# Designing a small binder for a streptococcal phosphoesterase domain

A leucine on one of the target's helices, ringed by the binder's aromatic side chains, is the landmark of this site. Nearby, a binder strand pairs with the edge of a target sheet. The target is a calcineurin-like phosphoesterase domain-containing protein from Streptococcus, and the binder is a 63-residue miniprotein. All structures and outcomes here are computed predictions, not laboratory measurements.

Target sequence: MKTLLVGDLHLKSQLILPIVDNVIKDNNVKRVILLGDYVDFPGQTNNINLYARDLTFLFSWKKNMEANGLEVINIIGNHDADYLINFVSQYSVENIEVFFAIKEQLKELGLQVAYQLNDFLISHAGYTTLFNPEPWHFEKITSRHLHKLEELADSIGTKRGGLFETGSPLWADLSELKEKQT

Starting binder: MKVDIEEVLKAIFSGFVTIDYLASNGEDIYVITFRGEKADYLFSLLSDEQWDEVYEEFRKRFR

The predicted pose of the binder on its target:
Amino acid sequence: MKTLLVGDLHLKSQLILPIVDNVIKDNNVKRVILLGDYVDFPGQTNNINLYARDLTFLFSWKKNMEANGLEVINIIGNHDADYLINFVSQYSVENIEVFFAIKEQLKELGLQVAYQLNDFLISHAGYTTLFNPEPWHFEKITSRHLHKLEELADSIGTKRGGLFETGSPLWADLSELKEKQT
Amino acid sequence: MKVDIEEVLKAIFSGFVTIDYLASNGEDIYVITFRGEKADYLFSLLSDEQWDEVYEEFRKRFR
């Protein structure tokens, strides 16, 4: 099985996903895992049209991939979580009506904290020894998960500007990911 | 502050993403990562209209 992982999009889906399409075709990819942070880009917080067009493009792209038999997994990033838990950050869209519209779009996209790919535990920032996978991490996030999502969002590692232990980045050595599985 | 669209497109096509390959037992894993600090800076300066212009020109050239 061939799987493609796609890093942070940050409102650049219209540029990145055409490149993804070529990789899918050239390598006969059957599963795509988007690693989160679909929204927010510094300097564009007032560009509500960019938010709308880029998310519309992402949704259309996802539906087309699934219609062609590809599995598409959406991992939640910290920027996306902010919208789900109603936390307006300095990087969030500067329009409250648009903020809530984006929140609803992200809920409809179907986000989850983690995905288990054989020996690999895949998440936005990676799992560390401080952080253990729980069953709800592998489910689509709904309203009943919001309290746990808030707790997770507050656990920011130093790599993301927090004070907690930095997680192993997903792009780190594969042996580090397998250690978390055993 | 007026951004030169050709500079933006040049930054995009000079490798703003990388593709890596990871082998695993029974899984072939490909990874696409965005790596465009120069492109990110230029994107941060784009107006709504310039964003549209960049995308349209990108589509023409990327085929």
């Amino acid at each position: 099985m061939k799987t493609l992982l796609v890093g942070d999009l940050h409102l650049k889906s219209q540029l990145i996903l055409p490149i993804v399409d070529n990789v899918i075709k050239d390598n006969n990819v059957k599963r795509v895992i988007l690693l989160g942070d679909y929204v927010d880009f510094p300097g564009q917080t007032n560009n509500i049209n960019l938010y709308a067009r880029d998310l519309t493009f992402l949704f259309s792209w996802k539906k087309n991939m699934e219609a062609n038999g590809l599995e598409v997994i959406n991992i939640i990033g910290n920027h996306d979580a902010d919208y789900l838990i109603n936390f307006v950050s300095q990087y969030s869209v500067e329009n409250i009506e648009v903020f809530f519209a984006i929140k609803e779009q992200l809920k409809e996209l179907g986000l989850q904290v983690a995905y288990q790919l054989n020996d690999f535990l895949i998440s936005h920032a990676g799992y560390t020894t401080l952080f253990n996978p729980e069953p709800w991490h592998f489910e689509k996030i709904t309203s009943r998960h919001l309290h746990k999502l808030e707790e997770l969002a507050d656990s920011i590692g130093t790599k993301r500007g927090g004070l907690f232990e930095t997680g192993s980045p997903l792009w780190a050595d594969l042996s580090e990911l397998k250690e978390k599985q055993t | 502050m007026k951004v030169d669209i050709e500079e933006v497109l040049k930054a995009i096509f000079s490798g703003f993403v990388t593709i890596d390959y990871l082998a695993s037992n029974g899984e072939d894993i490909y990874v696409i990562t965005f790596r465009g600090e120069k492109a990110d800076y230029l994107f941060s300066l784009l107006s709504d209209e310039q964003w549209d212009e960049v995308y349209e020109e990108f589509r023409k050239r990327f085929r």

Each step mutates the template, meaning the best design so far, and is ranked against it. Mutations are always in the binder, and target residues are identified as such.

## The sheet edge and the helical face

Problem: What happens with histidine in place of Tyr30, tyrosine in place of Leu45 and isoleucine in place of Phe58?

Solution: The design ranks far lower. In the template, Tyr30 pairs its backbone with target Thr3 and Leu5, helical Phe58 covers target Leu15 and Pro18, and Leu45 only grazes the target. The mutant cannot be placed reliably, so the cause stays uncertain.

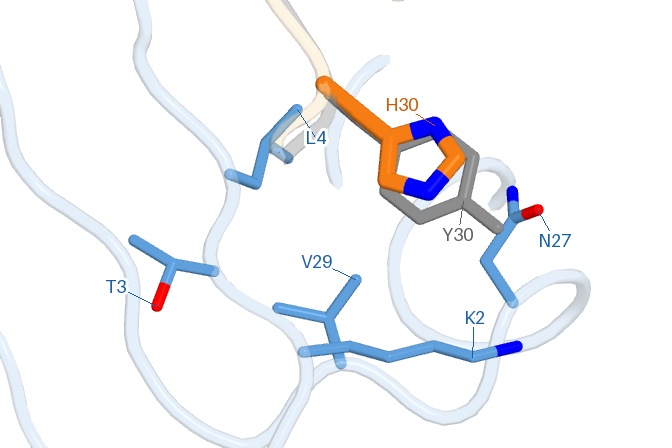
Histidine in place of Tyr30 near target Lys2, Leu4 and Asn27, with the old side chain gray, the new one orange and the target blue. Here and below, any dashes link polar atoms that lie close in one sampled model; the text follows the consensus of the predictions, so the two can differ.

Problem: How does the binder fare with methionine in place of Asp40 and glutamine in place of Tyr55?

Solution: It ranks far lower, again without a trustworthy model of the complex. Methionine cannot form Asp40's salt bridge to target Lys12, and glutamine lacks the ring that rests against target Gln14. Either helix mutation could be responsible.

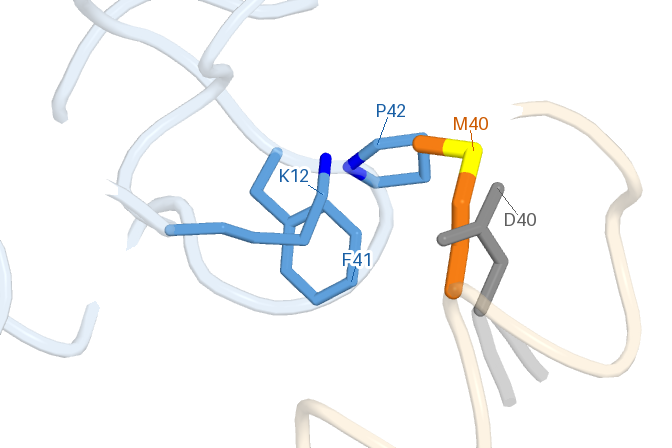
Methionine in place of Asp40, with target Lys12, Phe41 and Pro42.

Problem: What follows from histidine in place of Phe34 and tyrosine in place of Phe62?

Solution: The pair ranks higher and becomes the template. Near the binder's C-terminus, tyrosine keeps the ring contacts with target Pro18, Ile19 and Asn22 and adds a hydrogen bond to that asparagine. On the paired strand, position 34 trades target Ile16 for Lys12. The new bond plausibly helps, though neither mutation is tested alone.

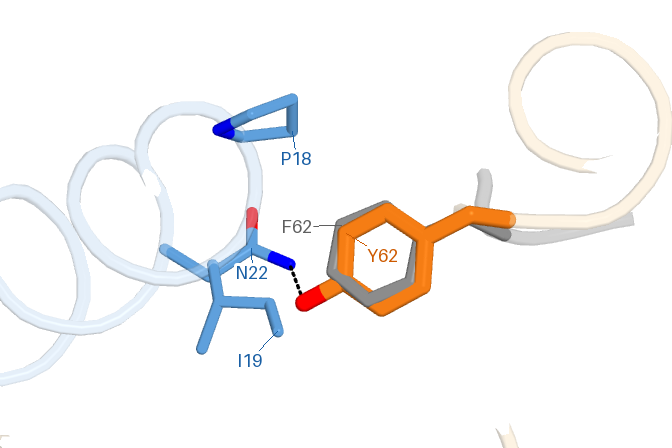
Tyrosine in place of Phe62, with target Pro18, Ile19 and Asn22.

## The binder's strands and flanking helices

Problem: What is the effect of serine in place of Val17, aspartate in place of Ser24 and arginine in place of Tyr30?

Solution: The ranking falls far lower. On the binder's first strand, position 17 lets go of target Ile19 and position 24 of target Phe120. Arg30 preserves the backbone pairing but brings a positive charge close to target Lys2. Lost packing and repulsion may both contribute.

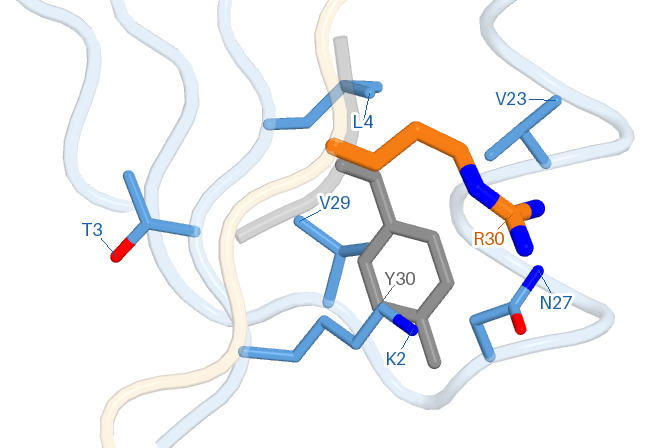
Arginine in place of Tyr30, with target Lys2, Leu4 and Asn27.

Problem: Where does the design stand with tryptophan in place of Val31 and glutamate in place of Asp40?

Solution: It stands lower than the template. The larger strand residue still meets target Leu5 and also reaches Trp171, while Glu40 keeps the salt bridge to target Lys12. However, binder Phe16 slips off target Leu15 and Ile19, which may offset the added contact.

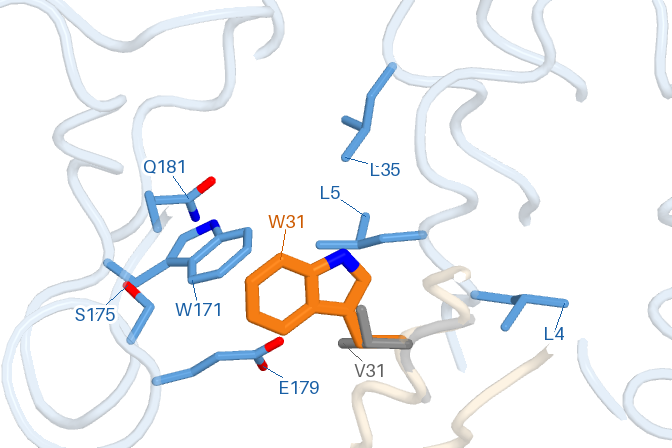
Tryptophan in place of Val31, with target Leu5 and Trp171.

Problem: What comes of asparagine in place of Phe16, leucine in place of Val31 and leucine in place of Tyr55?

Solution: This combination ranks far lower. Both leucines keep their predecessors' target partners, Leu5 for position 31 and Gln14 and Leu15 for position 55. The loop residue Asn16, though, abandons target Leu15, Ile16 and Ile19. A small polar group probably suits that hydrophobic patch poorly.

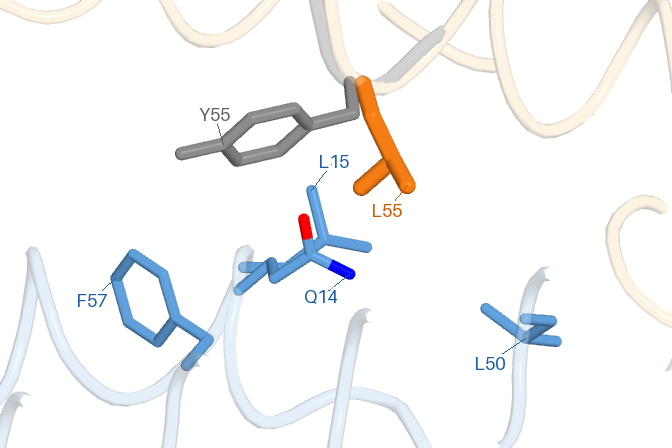
Leucine in place of Tyr55, with target Gln14 and Leu15.

Problem: How does the last helix respond to asparagine in place of Asp52 and lysine in place of Phe58?

Solution: The result ranks far lower. Neutral Asn52 gives up the salt bridge to target Arg53, and Lys58 touches target Leu15 but no longer Pro18. Removing a charge pair and putting a charge beside nonpolar residues are both likely costs.

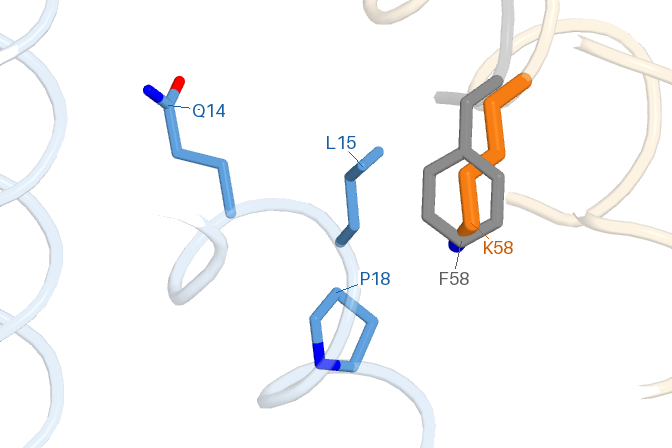
Lysine in place of Phe58, with target Gln14, Leu15 and Pro18.

Problem: What happens with phenylalanine in place of Tyr30 and glutamate in place of Asp40?

Solution: The mutant ranks lower. Phe30 loses the hydrogen bond to target Asn27 but keeps the strand pairing and reaches target Val23. Glu40 holds its salt bridge, yet binder Phe16 again leaves target Leu15 and Ile19. That repeated shift casts suspicion on the longer acid without proving it responsible.

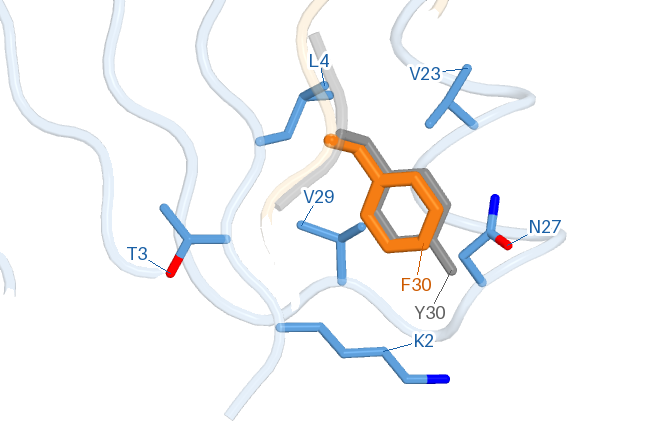
Phenylalanine in place of Tyr30, with target Leu4, Val23 and Asn27.

Problem: And with arginine in place of Val17, phenylalanine in place of Tyr30 and histidine in place of Tyr62?

Solution: The design lands far lower. Arg17, like serine earlier, fails to hold target Ile19. His62 only brushes that residue and loses target Pro18 and Asn22. Phe30 gives up just its hydrogen bond to target Asn27, so the other mutations look more costly.

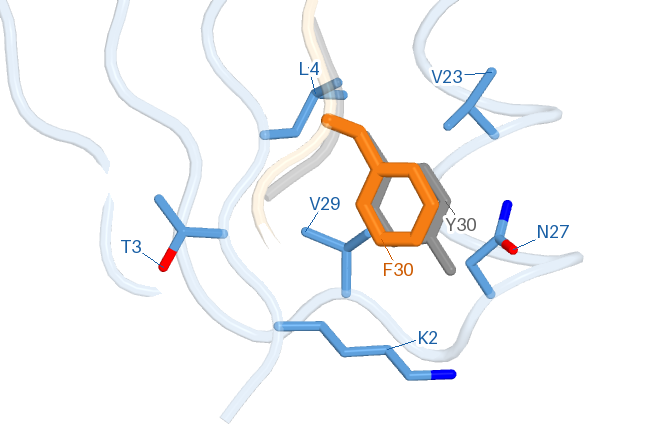
Phenylalanine in place of Tyr30, with target Lys2, Leu4 and Asn27.

## Along the paired strand

Problem: What results from leucine in place of Ile32, proline in place of His34 and glutamate in place of Asp52?

Solution: The design ranks higher, and all three mutations enter the template. Leu32 keeps its backbone bonds to target Leu5 and Gly7 and its contact with Val20, while losing Leu4 and Val23. Pro34 leaves target Lys12 to nestle against Gly7 and Ile16. Glu52 retains the salt bridge to target Arg53 and now lies against it too. Closer fit at 34 or 52 may explain the gain.

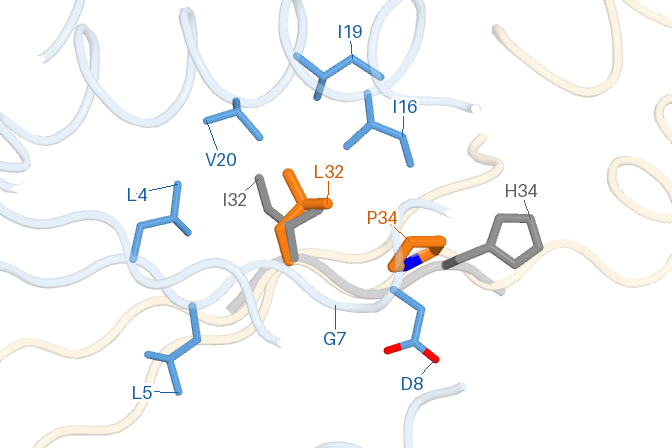
Leucine in place of Ile32 and proline in place of His34, with target Leu5, Gly7, Ile16 and Val20.

Problem: What do leucine in place of Ser24 and leucine in place of Thr33 do?

Solution: They move the design lower. Leu24 meets target Phe120 as serine does, and strand position 33 swaps a glancing contact with target Lys178 for equally faint ones with Gly7 and Trp171. The contacts do not explain the drop.

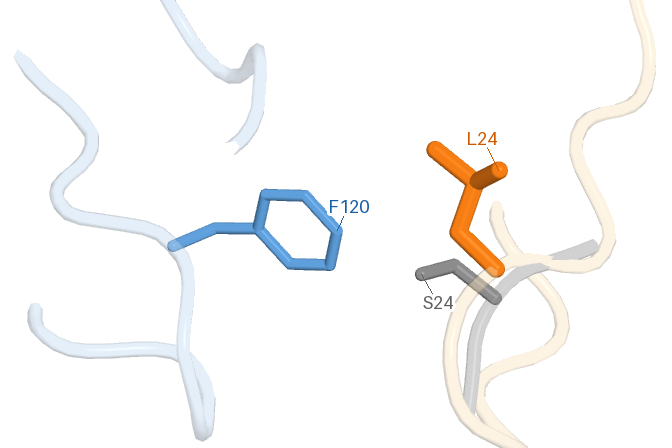
Leucine in place of Ser24, with target Phe120.

Problem: How does the strand take valine in place of Ile29 and phenylalanine in place of Leu32?

Solution: The pair ranks far lower. The shorter Val29 keeps target Leu5 but misses Leu117 and Phe120. Phe32 spreads across target Val6, Ile16, Ile19, Val20 and Val23, while binder Phe16 and Val17 both lose target Ile19. The ring may be crowding out its neighbours.

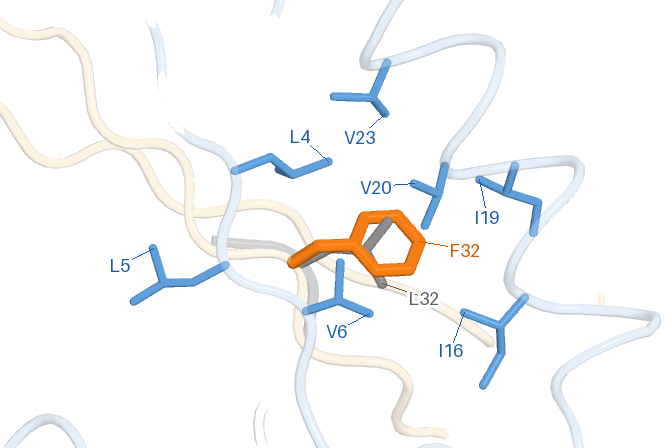
Phenylalanine in place of Leu32, with target Ile16, Ile19, Val20 and Val23.

## The loops and the rim

Problem: What changes with leucine in place of Phe16, glycine in place of Phe43 and tryptophan in place of Tyr62?

Solution: A lower ranking results. Leu16 falls short of target Ile19. Helical Gly43 keeps a backbone bond to target Gln44 but has no side chain to cover Lys12, Leu15 and Phe41. Trp62 loses target Asn22, hydrogen bond included. Each loss could contribute.

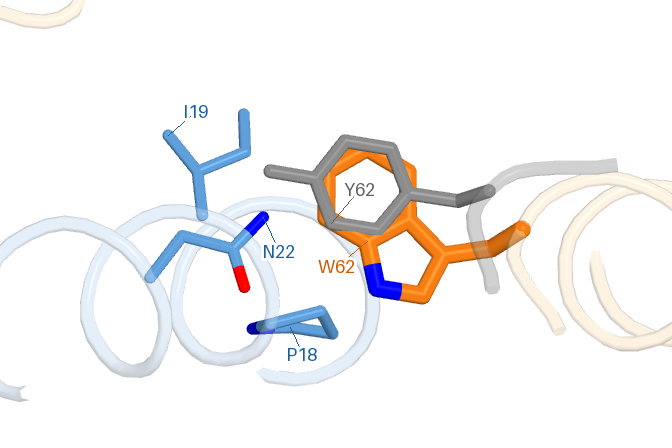
Tryptophan in place of Tyr62, with target Pro18, Ile19 and Asn22.

Problem: Where do serine in place of Ile19 and asparagine in place of Asp48 leave the binder?

Solution: They leave it far lower in rank. Strand residue Ser19 no longer reaches target Val23. Helical Asn48 hydrogen-bonds to target Asn47 instead of Asn49 and forfeits a salt bridge to Arg53. The new bond seems a poor exchange for the lost packing and charge pair.

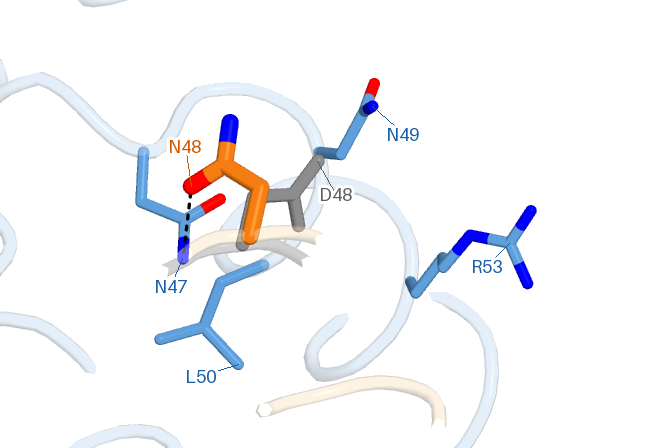
Asparagine in place of Asp48, with target Asn47, Asn49 and Arg53.

Problem: What is the outcome of tyrosine in place of Phe16 and phenylalanine in place of Tyr30?

Solution: This design ranks higher and becomes the template. Tyr16 stays on target Leu15 but turns from Ile16 and Ile19 toward Lys12, and binder Leu32 picks up target Ile19. Phe30 keeps its packing and backbone pairing. The gain comes despite losing the hydrogen bond to target Asn27 and binder Asp40's salt bridge, so neither appears essential. Tyrosine may suit the more polar surroundings of the lysine, but its effect is not isolated.

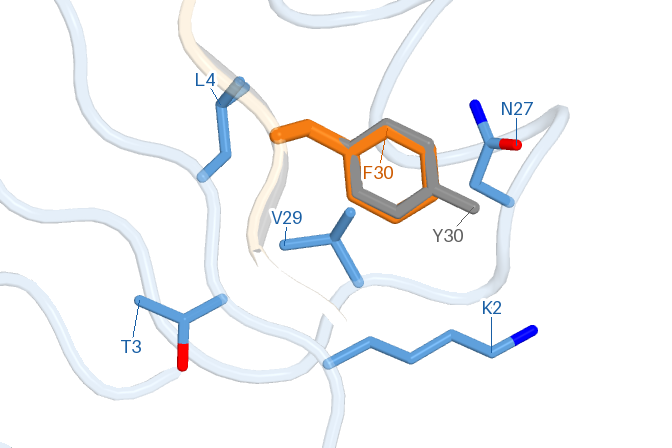
Phenylalanine in place of Tyr30, with target Lys2, Leu4 and Asn27.

Problem: What follows from lysine in place of Thr33, leucine in place of Arg35 and proline in place of Asp48?

Solution: The binder ranks far lower. Lys33 gains target Leu170, and Leu35, at a previously unengaged loop position, meets target Lys12 as binder Tyr16 leaves it. Pro48 keeps target Asn47 but loses the bonds to Asn49 and Arg53. As with asparagine here, the missing charge is a plausible cause.

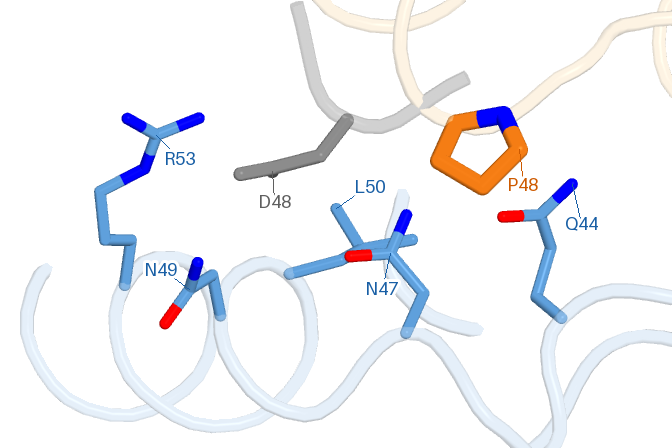
Proline in place of Asp48, with target Asn47, Asn49 and Arg53.

## What the target asks of a binder

The best design carries Tyr16, Phe30, Leu32, Pro34, Glu52 and Tyr62. It ranks far higher than the start, and its interface is predicted with confidence.

Final binder: MKVDIEEVLKAIFSGYVTIDYLASNGEDIFVLTPRGEKADYLFSLLSDEQWEEVYEEFRKRYR

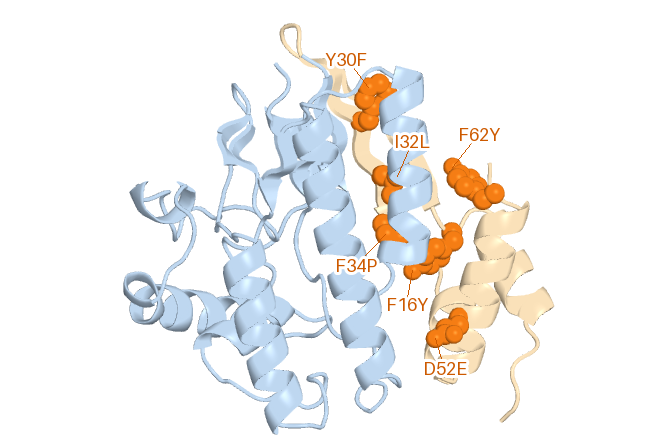
The final complex, with the target pale blue, the binder pale orange and side chains that differ from the start as orange spheres.

The predictions favor a binder strand, residues 28 to 32, paired with the target's sheet edge. Along it they favor Ile29 reaching target Leu117 and Phe120, an uncharged ring at 30, moderate nonpolar side chains at 31 and 32, and proline at 34.

The target's helical face, from Leu15 to Val23, appears to want aromatic rings at binder positions 16, 43 and 58, aliphatic residues at 17 and 19, and a tyrosine at 62 that bonds to target Asn22. Acids at binder positions 48 and 52 complement target Arg53.

The predictions disfavor small polar or charged groups on the hydrophobic face, positive charge beside target Lys2, loss of those two acids, and bulky rings at 31 or 32. Because every step combines mutations, these preferences remain inferences.